# Designing a minibinder against Avd

The target is the diversity-generating retroelement protein Avd from Microcystis.

Target sequence: MLNFIKAMKELSVIQKCYDLVKWYVPIIERFPRVHKFTIGDRVINQLYNILENLIRAKFAKSKLAKLEYINTELAVLRHQTRLLLDFKLIDLKRYEYVSQLIDELGGELGNWIKSQREREAKPD

Starting binder sequence: MTEQELTERLERLLERADDRGKEIFDGRGPGESKPAVFQKYFDAMDRFKAAVARVRARYAAEQ

This is the structural model for those sequences.
């Protein structure tokens, strides 16, 4: 049972990231063309970068460095999302909603990092 | 179903989900789209999650 609970925690982080992708994509598809192929493409690429690296981290022998990288890339996504607000590509209501989703993902990623640090710090 | 049979089922479902996850990077055949590979992964993940939820509900009912 404990092995399955650990797997569920990792899968939950991956699912939350996938939920972000599903939220962003249709919104970005409707951006004015000048923004869609600039900041829009950068955000889409960042989302898939985070998602794919979360999945890779699940299968990596040494996860901690990859999880720390993903945490940094999530911070980049936060800044990119603020640019969408500043350029009026999303309104304040959408910005506040997605910021909450990013914070929830970041919290669960932080818990995974903490658990991984504790696991790697214990000698066997 | 015995506890061992339940554990083996959960292990098989997790293994299938892990296999679909690895296919995202290595196992795609010619012509298989990235959305289709992700969908296979999340479908397998959903099956595993549902099985875990049923096991947890069973143990909660035994309390």
């Amino acid at each position: 049972m404990l092995n399955f609970i650990k797997a569920m925690k990792e899968l939950s982080v991956i699912q939350k990231c996938y939920d972000l992708v599903k939220w962003y994509v249709p919104i970005i598809e409707r951006f004015p063309r000048v923004h869609k192929f600039t900041i829009g493409d950068r955000v889409i690429n960042q989302l898939y970068n985070i998602l794919e690296n979360l999945i890779r981290a699940k299968f990596a022998k040494s996860k901690l460095a990859k999880l720390e990288y993903i945490n940094t890339e999530l911070a980049v996504l936060r800044h990119q999302t603020r640019l969408l607000l500043d350029f009026k590509l999303i309104d304040l209501k959408r910005y506040e909603y997605v910021s909450q989703l990013i914070d929830e993902l970041g919290g669960e990623l932080g818990n995974w990092i903490k658990s991984q640090r504790e696991r790697e710090a214990k000698p066997d | 179903m015995t506890e061992q049979e339940l554990t083996e089922r959960l292990e098989r479902l997790l293994e299938r989900a892990d296999d679909r996850g690895k296919e995202i990077f290595d196992g795609r055949g010619p012509g298989e789209s990235k959305p289709a590979v992700f969908q296979k992964y999340f479908d397998a993940m959903d099956r595993f999650k549902a099985a875990v939820a049923r096991v947890r509900a069973r143990y909660a009912a035994e309390q």

All structures and binding outcomes here are computed predictions, not measurements.

## Lysine 22 to arginine

Would this change strengthen the binder's grip on the target? No, predicted binding stays roughly where it was. Lys22, in the binder's first helix, rests against the target's Phe59, and arginine does the same. Both are long and positively charged, which probably makes them interchangeable in this setting. The starting design remains the running best.

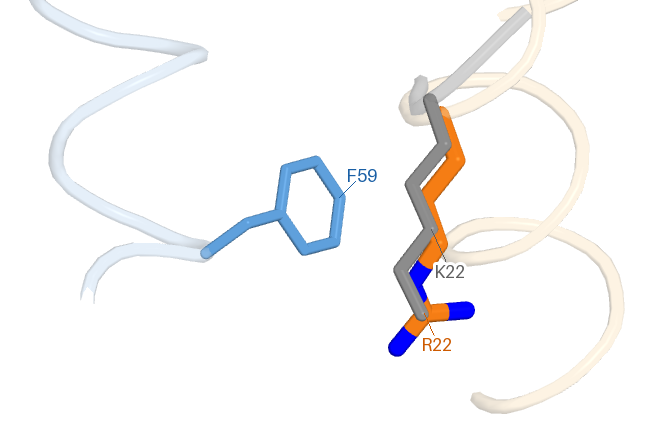
Lysine 22 to arginine beside the target's Phe59, with the old side chain gray, the new one orange and target residues blue. The close-ups each come from a single predicted structure, whose polar contacts are dashed; some don't hold up in repeat predictions, and the text doesn't count them.

## Phenylalanine 25 to leucine, lysine 34 to arginine, phenylalanine 38 to arginine and phenylalanine 48 to tryptophan

What verdict would you give these changes? Very unfavourable; predicted binding falls steeply, and the binder can no longer be placed reliably. In the running best, Phe25 covers the target's Glu52, Ile55 and Arg56. On the second helix, Lys34 forms a salt bridge with the target's Glu52, Phe38 meets its Tyr48 and Leu51, and Phe48 meets its Phe4, Met8 and Leu11. Replacing three rings at once may disrupt too much hydrophobic packing.

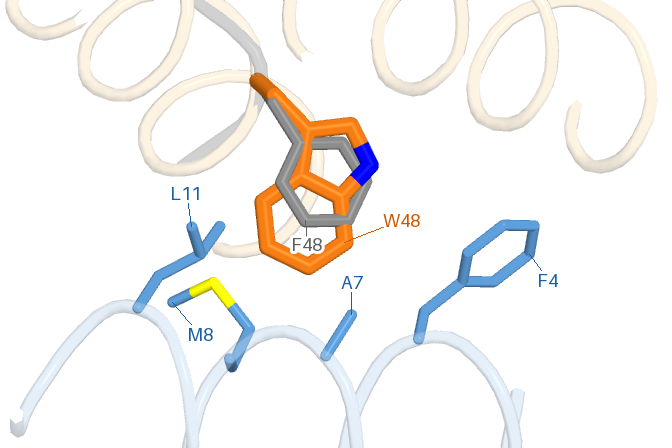
Phenylalanine 48 to tryptophan, overlaid on the earlier pose, with the target's Phe4, Ala7, Met8 and Leu11.

## Glycine 29 to serine

What would you predict for target engagement after this change? Probably little difference. Position 29 lies in the loop between the binder's helices, where neither residue makes lasting contact with the target. The loop seems to tolerate a small polar side chain, but the running best keeps glycine.

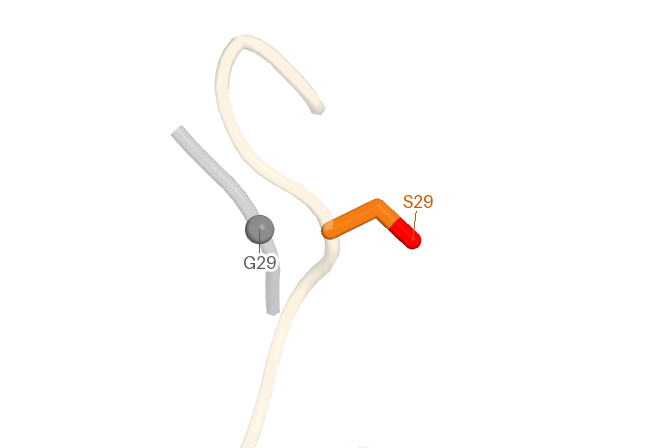
Glycine 29 to serine, with no target residue near enough to draw.

## Leucine 10 to isoleucine, aspartate 18 to arginine, phenylalanine 38 to tryptophan and methionine 45 to tryptophan

Does this set strengthen the binder's hold? No, predicted binding gets much weaker, and the pose becomes uncertain. The binder's Leu10 lies against the target's Phe4, and its Asp18 pairs with Lys58 and touches Phe59. Arginine would bring a positive charge toward that lysine. The two tryptophans could also crowd the surface that Phe38 and Met45 cover, which for Met45 is the target's Leu11 and Ile14.

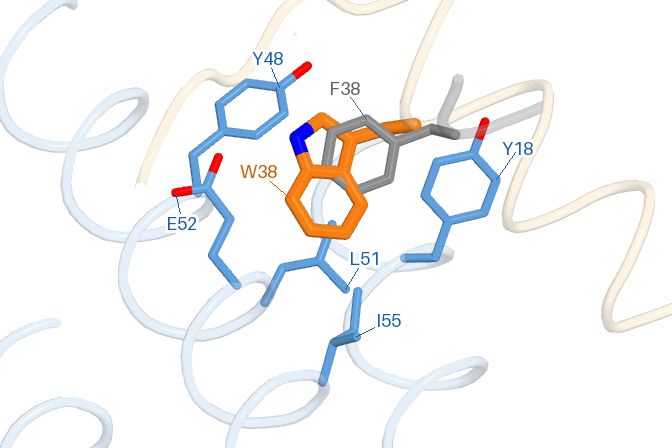
Phenylalanine 38 to tryptophan, overlaid on the earlier pose, with the target's Tyr18, Tyr48, Leu51, Glu52 and Ile55.

## Leucine 14 to tyrosine, aspartate 18 to phenylalanine, phenylalanine 38 to alanine and valine 52 to asparagine

Are these a good idea or a bad idea for binding? A bad idea by prediction; binding drops sharply, with no dependable pose. The binder's Leu14 sits against the target's small Ala7, and its Val52 against Met8. The changes add two rings to the first helix, remove the ring at 38 and make position 52 polar. Any of them could spoil the fit.

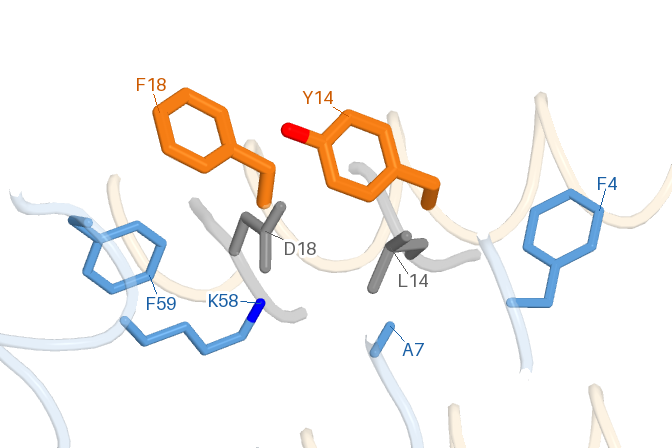
Leucine 14 to tyrosine and aspartate 18 to phenylalanine, overlaid on the earlier pose, with the target's Phe4, Ala7, Lys58 and Phe59.

## Lysine 34 to leucine, phenylalanine 38 to tyrosine and methionine 45 to tryptophan

Does this design bind more tightly than the running best? No, it is predicted to bind less tightly. Leu34 gives up the salt bridge to the target's Glu52 and finds no replacement. Tyr38 keeps the old ring's partners and adds Ile55, while Trp45 keeps the target's Leu11 but trades Ile14 for Lys58. The binder's Thr7 and Glu11 also move from the target's Phe4 to Met1, and its Asp18 loses Phe59. The larger rings may be shifting the fit, though no change is tested alone.

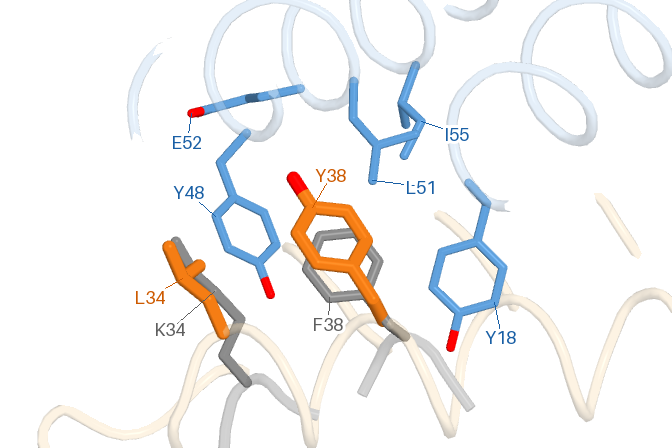
Phenylalanine 38 to tyrosine and lysine 34 to leucine, with the target's Tyr18, Tyr48, Leu51, Glu52 and Ile55.

## Phenylalanine 25 to lysine, aspartate 46 to asparagine, lysine 49 to phenylalanine and valine 55 to phenylalanine

Would these changes tighten the grip? No, the modelled grip is far weaker, and no clear pose emerges. In the running best, Asp46 only grazes the target's Gln15, Lys49 leans on its Met8, and the binder's Val55 has no regular partner. Position 25 is a plausible suspect, since a broadly packed ring gives way to a positive charge near the target's Arg56.

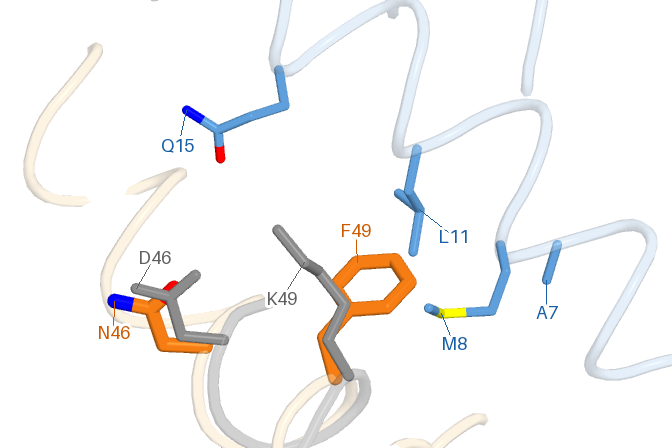
Lysine 49 to phenylalanine and aspartate 46 to asparagine, overlaid on the earlier pose, with the target's Ala7, Met8, Leu11 and Gln15.

## Phenylalanine 48 to valine

How would you judge this change? Strongly unfavourable; computed binding goes far down, and the binder's placement is unresolved. Its Phe48 spans the target's Phe4, Met8 and Leu11, a hydrophobic strip along one helix. Valine is hydrophobic too, but much shorter and less suited to a helix. This single change suggests that the position needs the size and shape of the ring.

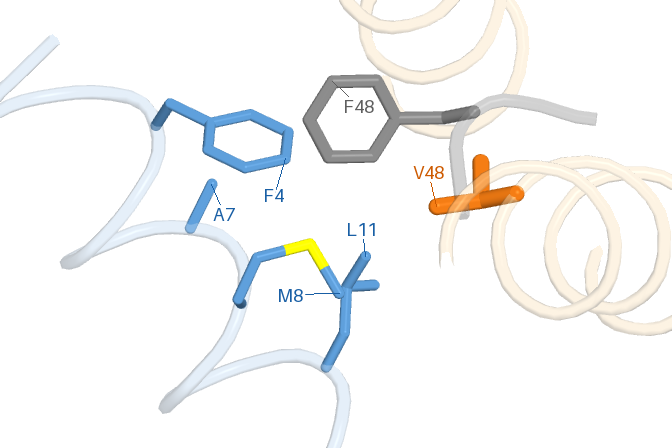
Phenylalanine 48 to valine, with the target's Phe4, Ala7, Met8 and Leu11.

## Leucine 10 to methionine, tyrosine 41 to glutamine and phenylalanine 48 to methionine

What consequence do you expect for engagement? It is predicted to be much weaker, with no settled pose. The binder's Leu10 and Phe48 both touch the target's Phe4, and its Tyr41 rests on Ile55. Flexible chains may cover these hydrophobic surfaces less well. That fits the valine result at 48, although the three effects cannot be separated.

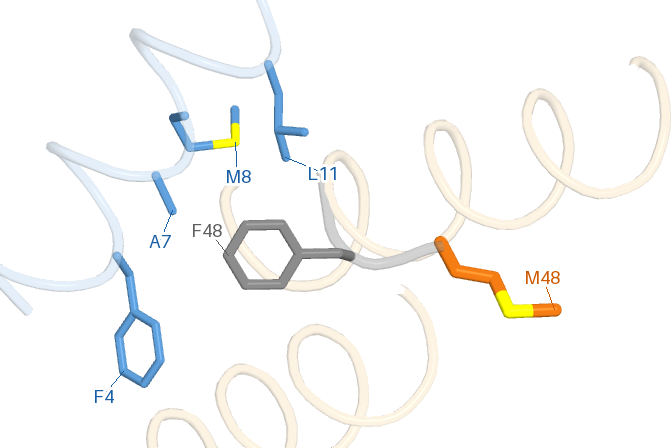
Phenylalanine 48 to methionine, overlaid on the earlier pose, with the target's Phe4, Ala7, Met8 and Leu11.

## Glutamate 11 to leucine

Does leucine here help the binder hold on? No, predicted binding gets far weaker, and the pose is in doubt. The binder's Glu11 lies against the target's Phe4, so a hydrophobic replacement might seem natural. That contact does not explain the loss. Glutamate's polar tip may matter near the start of the target chain.

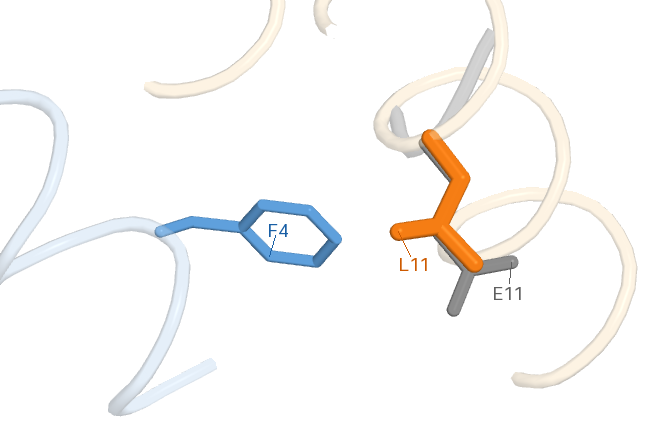
Glutamate 11 to leucine, overlaid on the earlier pose, with the target's Phe4.

## Leucine 10 to asparagine, valine 55 to threonine and tyrosine 59 to methionine

Is this trio a good idea or a bad one? A bad one in the prediction; binding drops heavily, leaving no trustworthy pose. Of these binder residues, only Leu10 steadily touches the target, at Phe4, and polar asparagine is probably a poor partner for that ring. The other two changes, late in the second helix, could affect the binder's own fold.

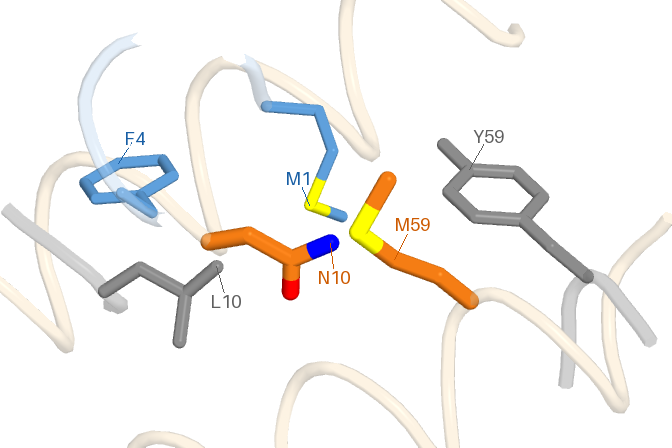
Leucine 10 to asparagine and tyrosine 59 to methionine, overlaid on the earlier pose, with the target's Met1 and Phe4.

## Phenylalanine 38 to asparagine, phenylalanine 42 to histidine, methionine 45 to glutamine and lysine 49 to isoleucine

Does this design hold the target more tightly than the running best? No, far less tightly by prediction, and it finds no convincing position. The binder's Phe42 contacts the target's Ile14, Gln15 and Tyr18, and lines up with Phe38 and Met45 along the second helix. Making all three more polar probably strips away much of the binding face, which isoleucine near the target's Met8 does not make up for.

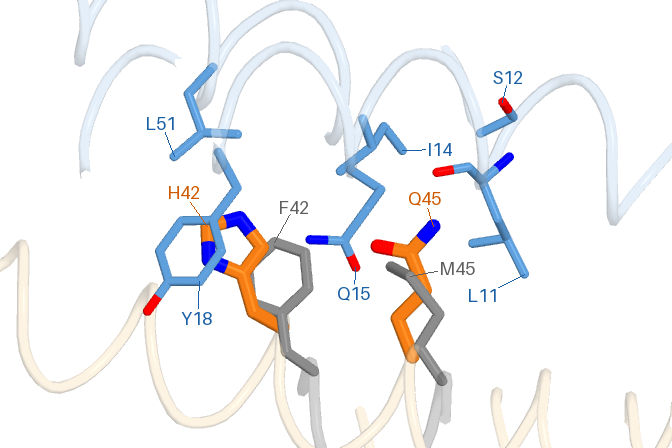
Phenylalanine 42 to histidine and methionine 45 to glutamine, overlaid on the earlier pose, with the target's Leu11, Ser12, Ile14, Gln15, Tyr18 and Leu51.

## Aspartate 18 to methionine

Would methionine here strengthen the grip? No, the predicted grip weakens greatly, and the pose cannot be pinned down. The binder's Asp18 forms a salt bridge with the target's Lys58 and touches Phe59. Methionine changes charge, length and polarity together. One reading is that a long, nonpolar chain suits this spot poorly.

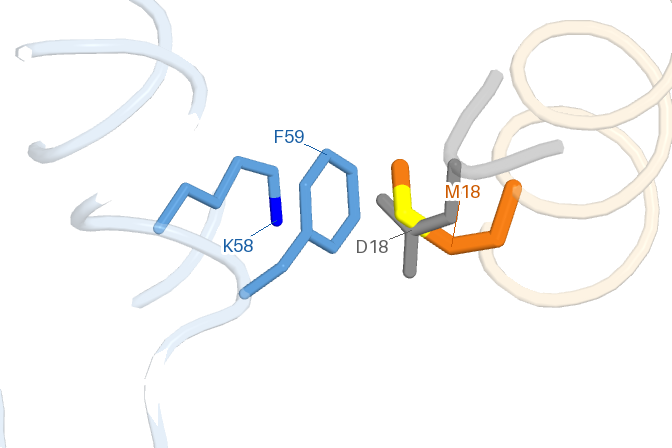
Aspartate 18 to methionine, overlaid on the earlier pose, with the target's Lys58 and Phe59.

## Isoleucine 24 to histidine, phenylalanine 25 to tryptophan, phenylalanine 38 to leucine and tyrosine 41 to asparagine

What is your verdict on these four? Very unfavourable; modelled binding falls a long way, with no reliable placement. The binder's Phe25 and Tyr41 both press on the target's Ile55, Ile24 brushes it, and Phe38 covers nearby Leu51. Reshaping them together probably breaks up this hydrophobic cluster.

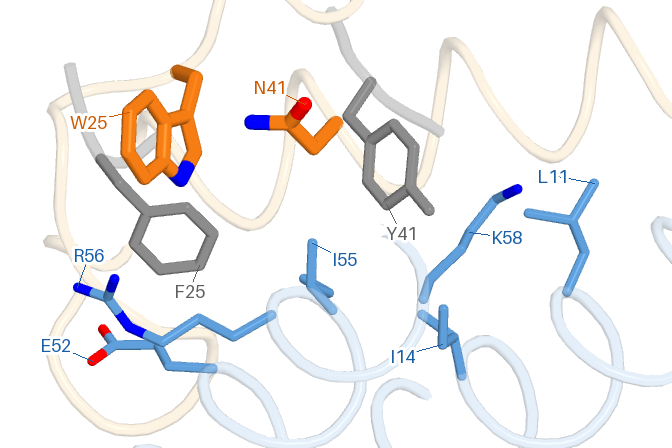
Phenylalanine 25 to tryptophan and tyrosine 41 to asparagine, overlaid on the earlier pose, with the target's Leu11, Ile14, Glu52, Ile55, Arg56 and Lys58.

## Aspartate 18 to asparagine

What do you predict for engagement with asparagine here? Probably much stronger engagement, and this design becomes the running best. Asn18 gives up the salt bridge and only skims the target's Lys58 and Phe59, so local contacts do not explain the gain.

Farther along the helix, the binder's Thr7 and Glu11 leave the target's Phe4. Thr7 and Leu10 now meet its Met1, and Glu11 hydrogen-bonds to that residue's backbone, while the binder's Lys49 loses Met8. This resettling may help. Set beside methionine, the result suggests that being small and polar matters more at 18 than being charged.

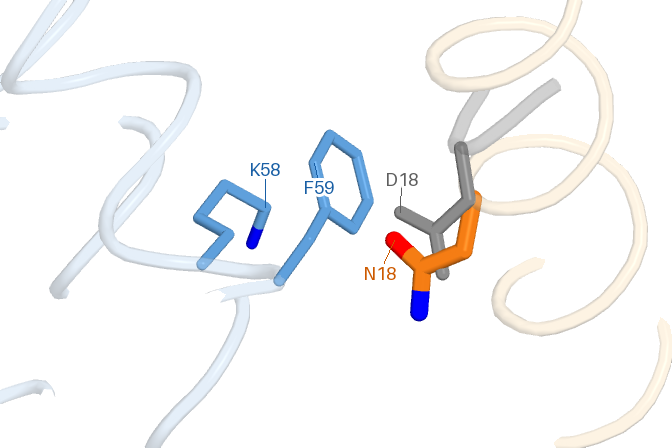
Aspartate 18 to asparagine, with the target's Lys58 and Phe59.

## Methionine 45 to arginine

Does this strengthen the hold of the Asn18 design? No, predicted binding gets much weaker. Arg45 keeps methionine's contact with the target's Leu11 and adds a hydrogen bond to Gln15. However, the binder's Pro35 loses the target's Tyr48, and its Lys49 loses Leu11. In this setting, the new bond may come at the cost of packing along the second helix.

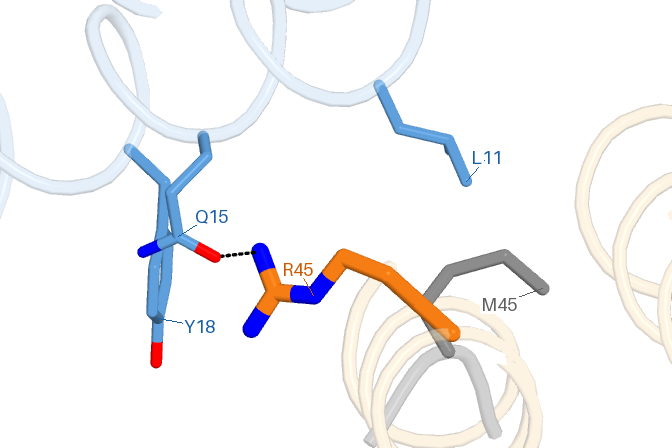
Methionine 45 to arginine, with the target's Leu11, Gln15 and Tyr18.

## Lysine 22 to arginine, with asparagine at 18

Is this swap a good idea or a bad idea now? A bad idea; predicted binding drops sharply. Arg22 rests on the target's Phe59 as lysine does, and Asn18 now packs there too. But the binder's Thr7, Leu10 and Glu11 all lose the target's Met1, with Thr7 and Glu11 returning to Phe4. The swap seems to undo the resettling that came with Asn18, so a previously neutral change can be costly in a different sequence.

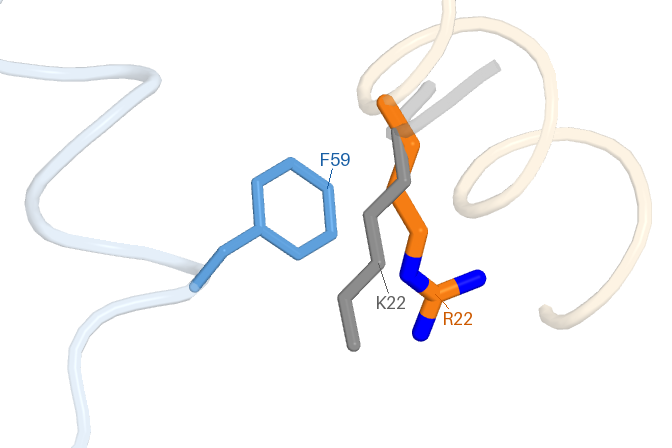
Lysine 22 to arginine, with the target's Phe59.

## Glycine 21 to alanine, lysine 34 to proline and methionine 45 to arginine

Does this design bind more tightly than the running best? Yes, it is predicted to, and all three changes are carried forward. Ala21 sits against the target's Phe59, which glycine hardly reaches, and alanine generally steadies a helix. Pro34, near the start of the second helix where proline is often tolerated, keeps lysine's contact with the target's Tyr48. It cannot pair with Glu52, but the binder's loop residue Arg28 takes over that salt bridge, despite coming close to the target's like-charged Arg56.

Arg45 hydrogen-bonds to the target's Gln15, and both it and Lys49 draw away from Leu11. Since Arg45 alone is harmful, the gain appears to depend on one or both of its companions.

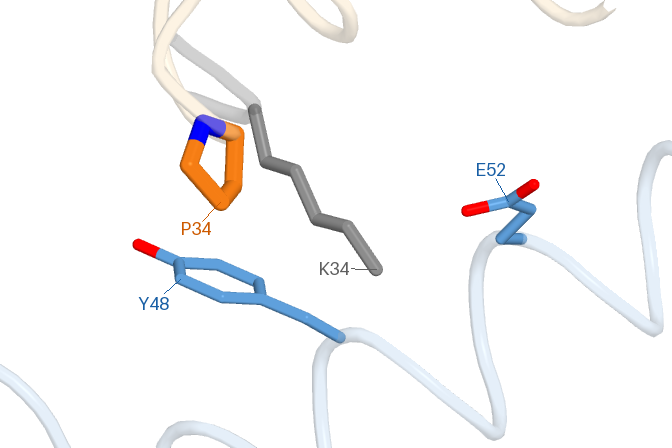
Lysine 34 to proline, with the target's Tyr48 and Glu52.

## Asparagine 18 to aspartate, lysine 22 to arginine, glycine 29 to serine and lysine 49 to phenylalanine

Would these changes strengthen the grip? Yes, predicted binding improves, and this becomes the running best. Asp18 restores the salt bridge to the target's Lys58 and the packing on Phe59. Arg22 keeps its contact with Phe59 and adds a hydrogen bond to that residue's backbone, while Ser29 stays clear of the target. Phe49 covers the target's Met8 and Leu11, where lysine only brushes Leu11. A ring plausibly suits that hydrophobic strip, but the credit belongs to the set.

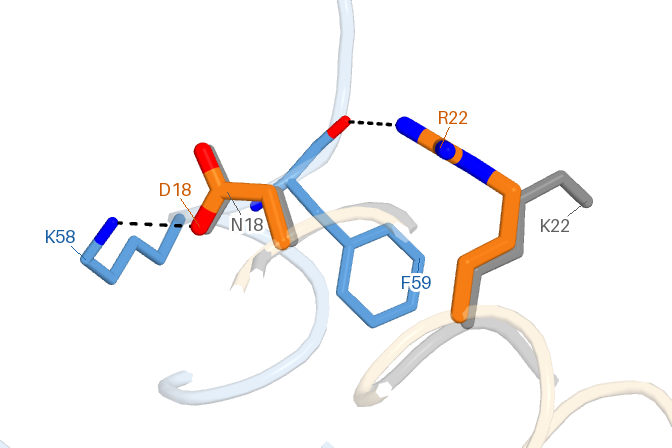
Asparagine 18 to aspartate and lysine 22 to arginine, with the target's Lys58 and Phe59.

## The overall best design

That last design is the best overall, with a confidently modelled interface and far stronger predicted binding than the start. It carries Ala21, Arg22, Ser29, Pro34, Arg45 and Phe49, with aspartate back at 18.

Final binder sequence: MTEQELTERLERLLERADDRAREIFDGRSPGESPPAVFQKYFDARDRFFAAVARVRARYAAEQ

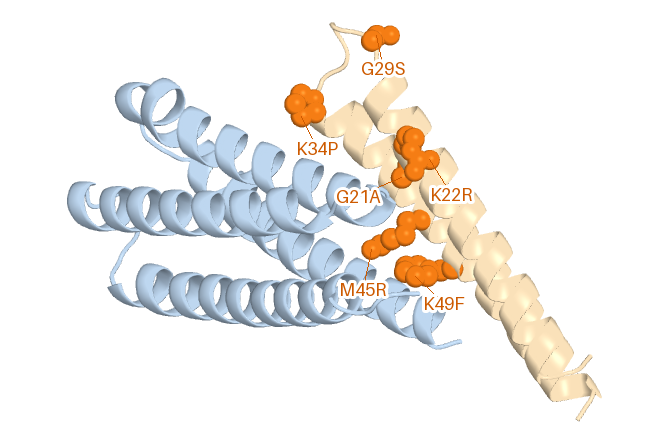
The final complex, with the target pale blue, the binder pale orange and side chains that differ from the start as orange spheres.

## What this target wants from a binder

The predictions favor broad hydrophobic coverage of two target surfaces. On one, the binder's Phe48 and Phe49 cover Met8 and Leu11, while its Leu10, Leu14 and Val52 meet Phe4 and Ala7. On the other, the binder's Phe25, Phe38, Tyr41 and Phe42 cover the patch around Ile14, Tyr18, Tyr48, Leu51 and Ile55. The case for a ring is clearest at 48, since the other original rings are only replaced in groups.

Around these surfaces, the predictions favor polar partners: Glu11 for the target's Met1 backbone, aspartate or asparagine at 18 near its Lys58, and Asp26 and Arg28 for its Arg56 and Glu52. Small Ala21 fits against the target's Phe59, and Pro34 against its Tyr48.

The predictions argue against shrinking Phe48, making positions 11 or 18 hydrophobic, and replacing several interface rings at once. Arginine at 22 or 45 is favored only in combination, so each needs judging within the sequence that will carry it.